# Fitting a minibinder to an anti-sigma factor antagonist

How do you grip a protein surface that is both greasy and positively charged? The helices at this site on an anti-sigma factor antagonist mix leucine, isoleucine and phenylalanine with arginine. A binder has to negotiate both kinds of chemistry while holding its own fold together.

Target sequence: MSIEHAEIHSSEGNLQGGEESVGGDVDVHHDPAPLTRHLRIHRDGGHLVLEFHGEIDVAAASEITPFLDSATGRPTPRVVIDLRPVEFFDCSGLRLLFRARRRVLAQGGTLHLVCTEPLTLRILRITGLAQVLPPSASVAEALSRPEAAGSVETG

Starting minibinder, 93 residues: SKLTYEEIIELIQEEPEKVPYNILVLQFFPALRVAEIENPEEADYISRKFEALFGVDAKPTKEIYEFLKEVLEPYIDYIKNNPELQEFVEELQ

This is the structural model for those sequences.
């Protein structure tokens, strides 16, 4: 069984993808419209994937925060933050990552980070966040990591 | 209108509210990483306080500027002598 990227690969930029996910093995069809222009949320198995989009400045962070808090405030949350669609990432974005990690760890959950953009990877390295929240190249790669290796803290 | 990195380091110590806020907050995270290694209990305290102060409407207050000045004080030599951080800060302006 394979979820062929060709369907997602639709060059029309059509986001509906034609998925049917009720009881199936595939993404939720009828994925909801973006919650804001800076955030999409979908499920991948037992994880909630928060895709950040565009410029993550103060205003974007304010829009994202209530959804981030909802995702990370559950008992034993399983969250992926996907930064691949981010075009700009400053201290507001750093704060969101810091906040998400604190909240997930407080609830005994797991947090994975997906990031491929060289500038954003550089920010993560410079700030030291990459050591405590190591980025993966894809959601699939992130979910294949041992949870203890990527999200463990002693607190 | 651009500040040199040296001017930024001086302002952090004397008049932090004159440093662009995103640049000032950017210095906090590397300093926190050093503090986590050298004094984990203090690092936990300052990280919790940062989240409490920064999480309110994201508008900078005099209180958050004074907090960041105090936190950064022991790490001025570290951030001053961090060429990768300096380079990135200069690119942000």
């Amino acid at each position: 069984m394979s979820i062929e990227h060709a369907e997602i690969h639709s060059s029309e930029g059509n986001l509906q993808g034609g998925e049917e996910s009720v009881g199936g093995d595939v993404d939720v069809h009828h994925d909801p419209a973006p919650l804001t222009r800076h955030l999409r949320i979908h499920r991948d198995g037992g994880h909630l994937v928060l895709e950040f989009h565009g410029e993550i400045d103060v205003a974007a962070a304010s829009e994202i925060t209530p959804f981030l808090d909802s995702a990370t405030g559950r008992p034993t949350p399983r969250v992926v933050i996907d930064l691949r669609p981010v075009e700009f990432f400053d201290c507001s974005g750093l704060r969101l990552l810091f906040r998400a990690r604190r909240r997930v760890l407080a609830q005994g959950g797991t947090l994975h980070l997906v990031c491929t953009e060289p500038l954003t990877l550089r920010i993560l390295r410079i700030t030291g966040l990459a050591q405590v929240l190591p980025p993966s190249a894809s959601v699939a790669e992130a979910l294949s990591r041992p949870e203890a290796a990527g999200s463990v803290e002693t607190g | 209108s651009k500040l040199t990195y040296e001017e930024i380091i001086e302002l952090i110590q004397e008049e932090p509210e004159k440093v662009p806020y995103n640049i000032l907050v950017l210095q906090f995270f590397p300093a926190l990483r050093v503090a986590e290694i050298e004094n984990p209990e203090e690092a936990d305290y300052i990280s919790r306080k940062f989240e409490a102060l920064f999480g309110v409407d994201a508008k900078p207050t005099k209180e958050i500027y004074e907090f960041l000045k105090e936190v950064l004080e022991p790490y001025i030599d570290y951030i001053k002598n961090n060429p990768e951080l300096q380079e990135f800060v200069e690119e942000l302006q």

Every structure and binding outcome here is computed, not measured. Each design is made from, and compared with, the best one so far, called the template. Substitutions are always in the binder.

## 1. F88W

Q: What happens when one aromatic ring gives way to a larger one?

A: F88W is predicted to diminish binding sharply. F88, on the binder's helix 6, nestles against the target's L119, R122, I123 and I126. With tryptophan, the model finds no reliable placement for the binder, suggesting that this patch suits phenylalanine but cannot take the wider indole.

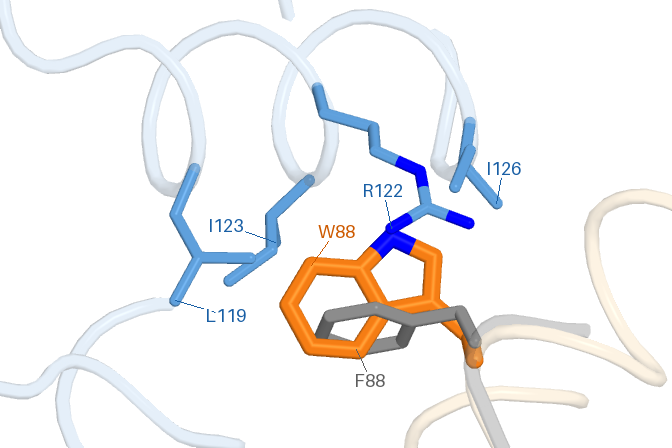
F88W overlaid on the template's pose, with the old side chain gray, the new one orange and target L119, R122, I123 and I126 blue. Throughout, dashed lines are the polar contacts of just the one model drawn; the text counts only contacts that most of the models share.

## 2. E84W

Q: How does tryptophan fare in place of a glutamate?

A: By the model, E84W is far less likely to bind. E84, also on helix 6, forms a salt bridge with target R125 and rests against I126. Tryptophan offers bulk but cannot pair charges with arginine, which may be why the binder's position becomes uncertain.

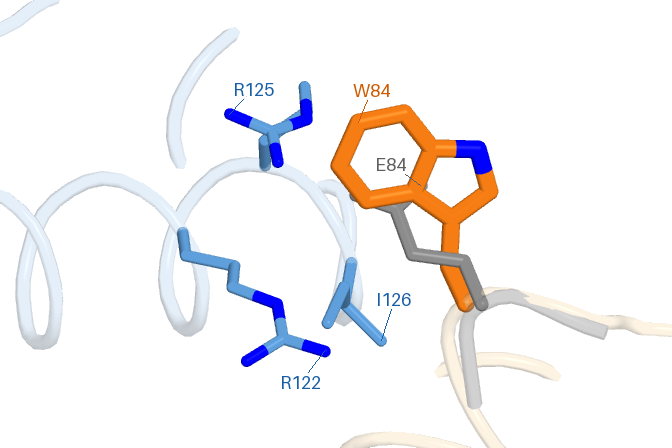
E84W overlaid on the template's pose, beside target R122, R125 and I126.

## 3. E84S

Q: And a small, polar residue at the same position?

A: E84S is also predicted to diminish binding, though less severely, and again there is no dependable pose. Serine is unlikely to crowd anything, so the simplest explanation for both substitutions is the missing carboxylate opposite target R125.

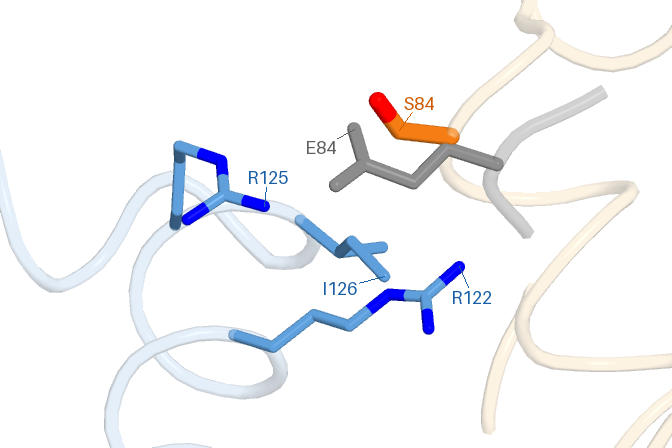
E84S with target R122, R125 and I126.

## 4. F29S, A58S and F88D

Q: What do three polar replacements do together?

A: Combining F29S, A58S and F88D leaves the binder much less likely to bind, by the model, with no clear docking position. F29, on helix 2, lies against target L94, F98 and T127, while the binder's loop residue A58 only grazes target V58. Stripping the rings from both F29 and F88 probably costs much hydrophobic burial, but no single substitution can be blamed.

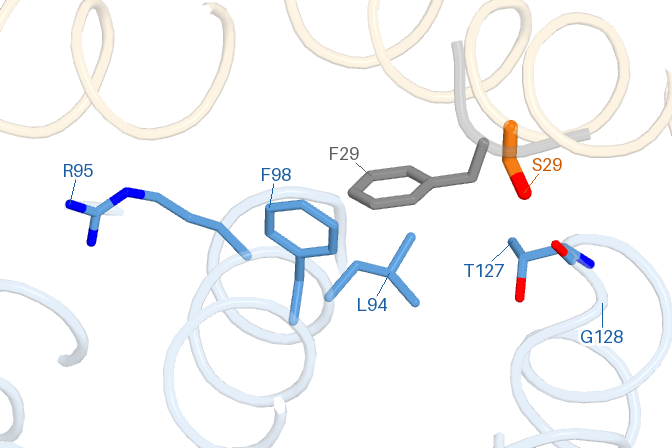
F29S overlaid on the template's pose, near target L94, R95, F98, T127 and G128.

## 5. L26F, F29V and E84P

Q: What if helix 2 gains one ring and loses another, while helix 6 takes a proline?

A: L26F, F29V and E84P together are predicted to diminish binding greatly, and the pose is unresolved. Binder L26 only brushes target L94 and T127, so a ring there may not make up for shortening F29. Proline removes the salt bridge to target R125 and could distort helix 6. These effects cannot be separated.

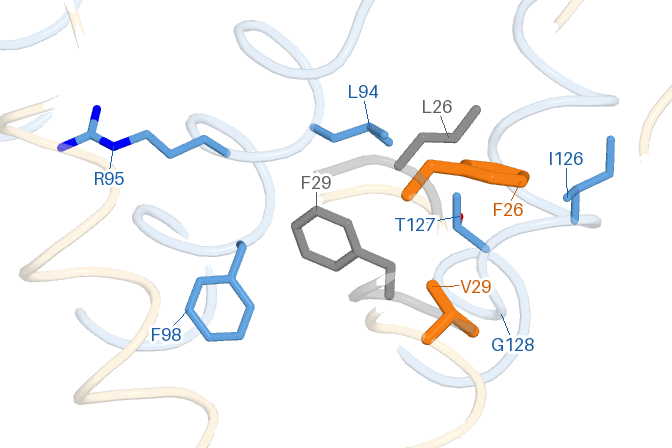
F29V and L26F overlaid on the template's pose, with target L94, R95, F98, I126, T127 and G128.

## 6. F29G

Q: What follows from removing this side chain entirely?

A: A large drop in binding is predicted for F29G, which the model cannot place with confidence. Glycine leaves nothing to cover target L94, F98 and T127, and may loosen helix 2. Made alone, this substitution supports the idea that the ring matters, as the serine and valine designs suggest.

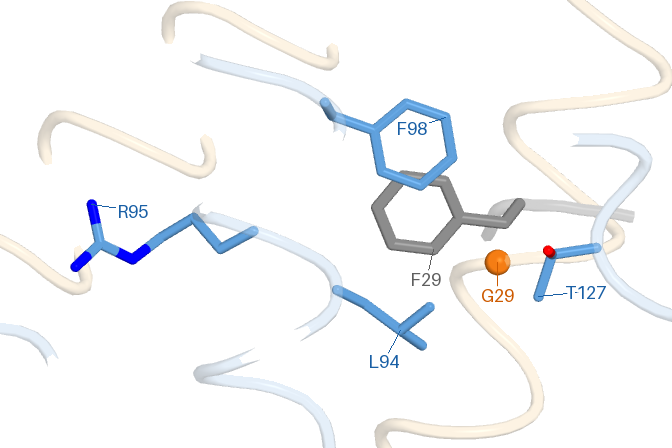
F29G with target L94, R95, F98 and T127.

## 7. N82H

Q: Does it matter whether a loop carries asparagine or histidine?

A: N82H is predicted to boost binding greatly, and this design becomes the template. Binder N82 has no consistent contact with the target, and H82 only skims I126. More happens elsewhere: binder F50 meets target F98, the backbone of binder G55 hydrogen-bonds to R95, and binder V56 reaches T65. Histidine's own contact hardly explains the gain, so it may help seat the whole binder.

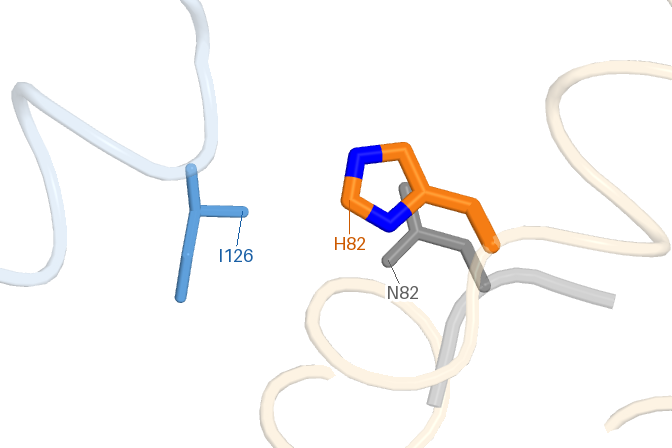
N82H beside target I126.

## 8. E51L

Q: What comes of trading a charge on helix 3 for leucine?

A: The model rates E51L far less likely to bind and gives it no trustworthy pose. In the template, binder E51 leans on target F98, a neighbor that might seem to suit leucine. In the starting design, however, it forms salt bridges with target R95 and R99, so a negative charge probably still matters near these arginines.

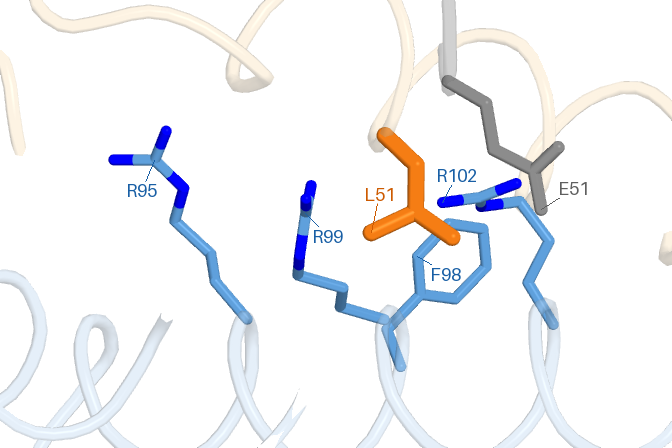
E51L overlaid on the template's pose, with target R95, F98, R99 and R102.

## 9. R33M

Q: How does methionine compare with arginine on helix 2?

A: R33M is predicted to diminish binding substantially. Binder R33 hydrogen-bonds to target Q131, whereas M33 sits against G128. The binder shifts, and its F50, V56 and L85 lose touch with target F98, T65 and I126, respectively. In this setting, methionine's new contact apparently does not repay those losses.

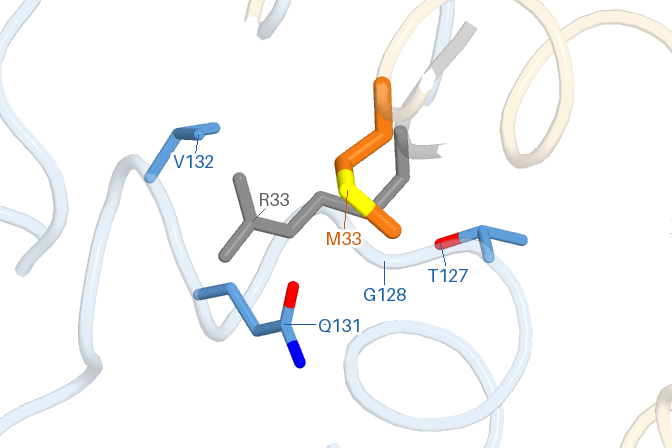
R33M with target T127, G128, Q131 and V132.

## 10. L92E

Q: What does an added negative charge on helix 6 do?

A: With L92E, binding is much less likely, by the model, and no convincing pose emerges. Binder L92 has no regular contact with the target, so the contacts don't explain this. Leucine may support the binder's own fold.

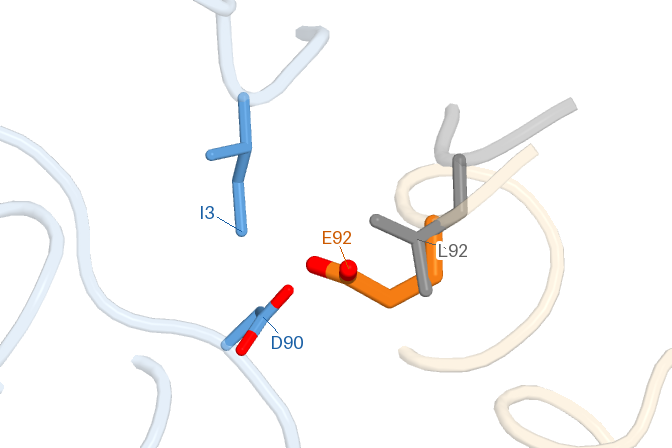
L92E overlaid on the template's pose, with target I3 and D90.

## 11. R33M, S47A and F54A

Q: What happens when methionine comes with two alanines on helix 3?

A: Together, R33M, S47A and F54A are predicted to boost binding, and all three enter the template. M33 gives up arginine's hydrogen bond to target Q131 but now reaches F98 and V132 as well as G128. Binder position 47 goes from grazing target F98 to resting on R102, while position 54 loses its faint touch on R95.

Binder H82 gains a hydrogen bond to the backbone of target I126, although the F50, G55 and V56 contacts from design 7 disappear. Since R33M alone fares poorly, the alanines may let methionine settle into a more hydrophobic spot. Their separate contributions are unknown.

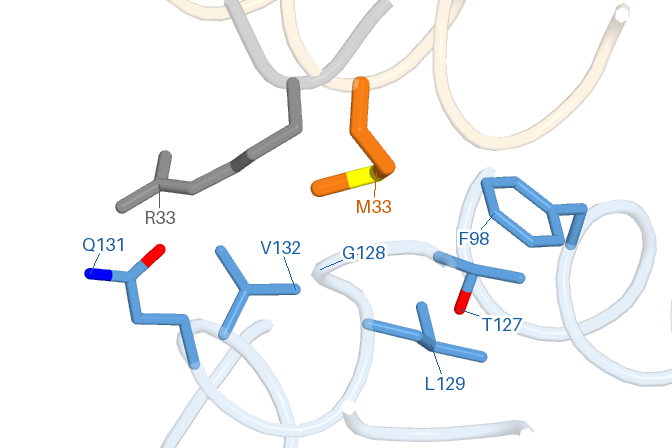
R33M with target F98, T127, G128, L129, Q131 and V132.

## 12. P30F

Q: What about phenylalanine in place of a helix 2 proline?

A: P30F makes the binder more likely to bind, by the model, and is carried forward. Both residues contact target T127, and the backbone of binder G55 regains its hydrogen bond to target R95. The ring may cover T127 more fully, or removing proline may make the helix more regular.

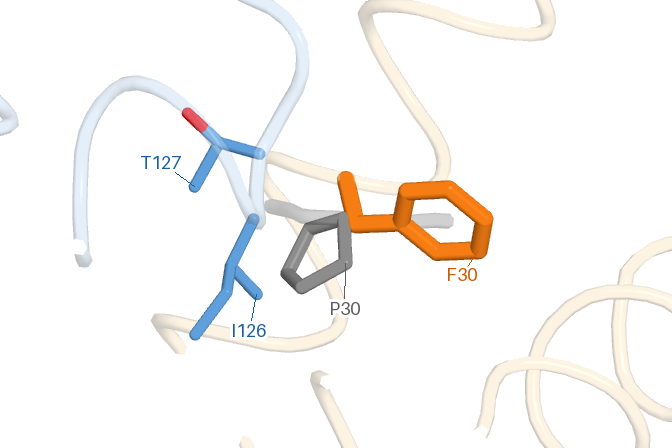
P30F beside target I126 and T127.

## 13. L32E

Q: How does a glutamate on helix 2 fare?

A: The prediction for L32E is greatly diminished binding, with no settled pose. Binder L32 lies against target F98. Despite the site's many arginines, this position faces an aromatic ring, where burying a carboxylate is probably costly.

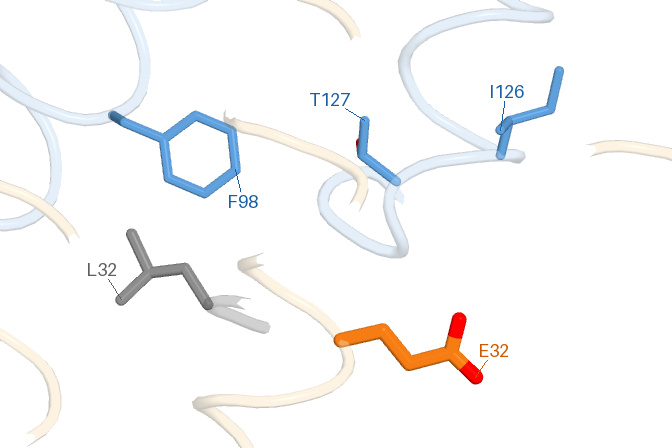
L32E overlaid on the template's pose, with target F98, I126 and T127.

## 14. L32E, N39D and D44E

Q: Do two more acidic substitutions change the picture?

A: L32E with N39D and D44E is likewise far less likely to bind, by the model, and its placement is uncertain. The binder's loop residue N39 makes no lasting target contact. D44, on helix 3, forms a salt bridge with target R102, and glutamate keeps that charge on a longer arm. L32E alone is enough for a large loss, so we learn little about the other two.

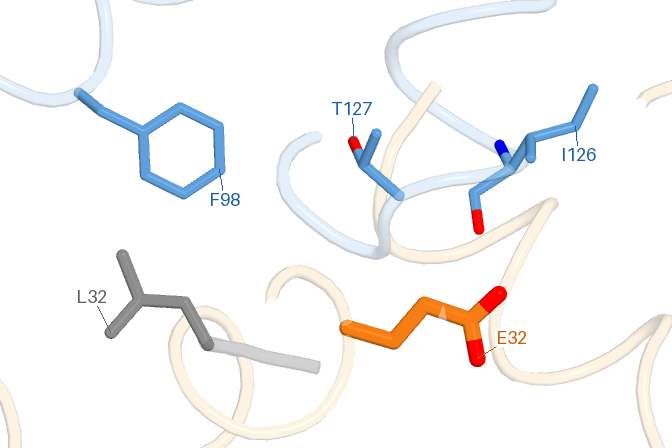
L32E from this combination, overlaid on the template's pose, with target F98, I126 and T127.

## 15. V56D

Q: What does aspartate do in the loop after helix 3?

A: V56D is predicted to diminish binding steeply, leaving the pose in doubt. Binder V56 makes only glancing contact with target V58 and S62, too little to explain the result. A charge may sit badly there or reshape the loop that holds binder G55.

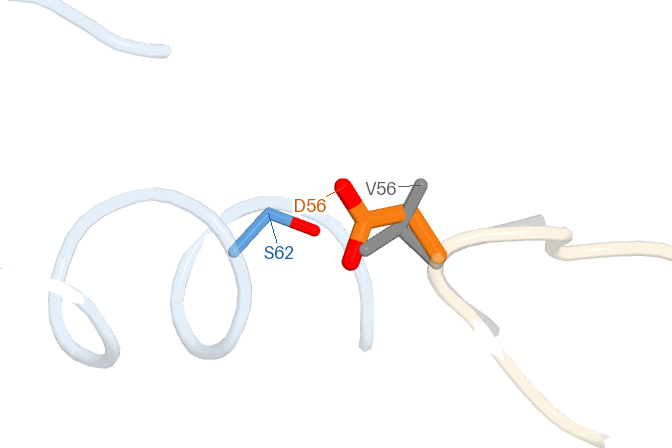
V56D overlaid on the template's pose, near target S62.

## What this target wants

The best overall is design 12, carrying P30F, R33M, S47A, F54A and N82H. The model is confident of its interface and rates it far more likely to bind than the starting design.

Final sequence: SKLTYEEIIELIQEEPEKVPYNILVLQFFFALMVAEIENPEEADYIARKFEALAGVDAKPTKEIYEFLKEVLEPYIDYIKNHPELQEFVEELQ

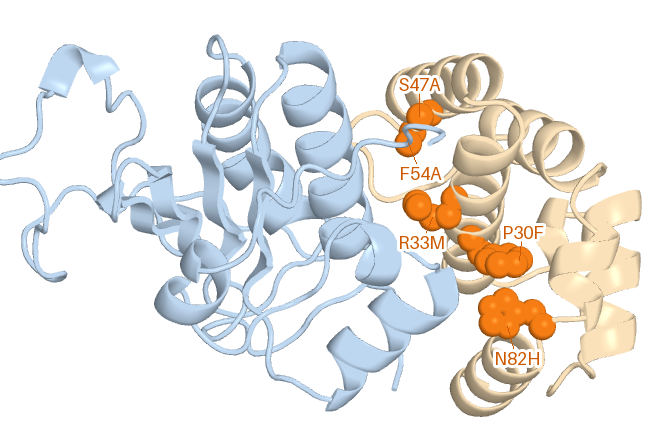
The final complex, with the target pale blue, the binder pale orange and side chains that differ from the start as orange spheres.

The predictions favor a hydrophobic face on helix 2. Binder F29 and L32 cover the area around target F98, and F30 meets T127. M33 spans target F98, T127 to L129 and V132, but is favored only as tested with A47 and A54. On helix 6, binder L85 touches target I126, and phenylalanine at position 88 fits against L119, R122, I123 and I126. Nearby, the loop's H82 hydrogen-bonds to the backbone of target I126.

Around these patches, the predictions favor acids opposite arginines. Binder E51 pairs with target R95 and R99, and E84 with R125. Binder E36, D44 and E91 pair with target R101, R102 and R122, respectively, though none is tested alone.

The predictions argue against shrinking binder F29, enlarging F88, or removing the charge from E51 or E84. They also disfavor acids at binder positions 32, 56 and 92. Even on this arginine-rich surface, a negative charge seems to belong where it has a partner within reach.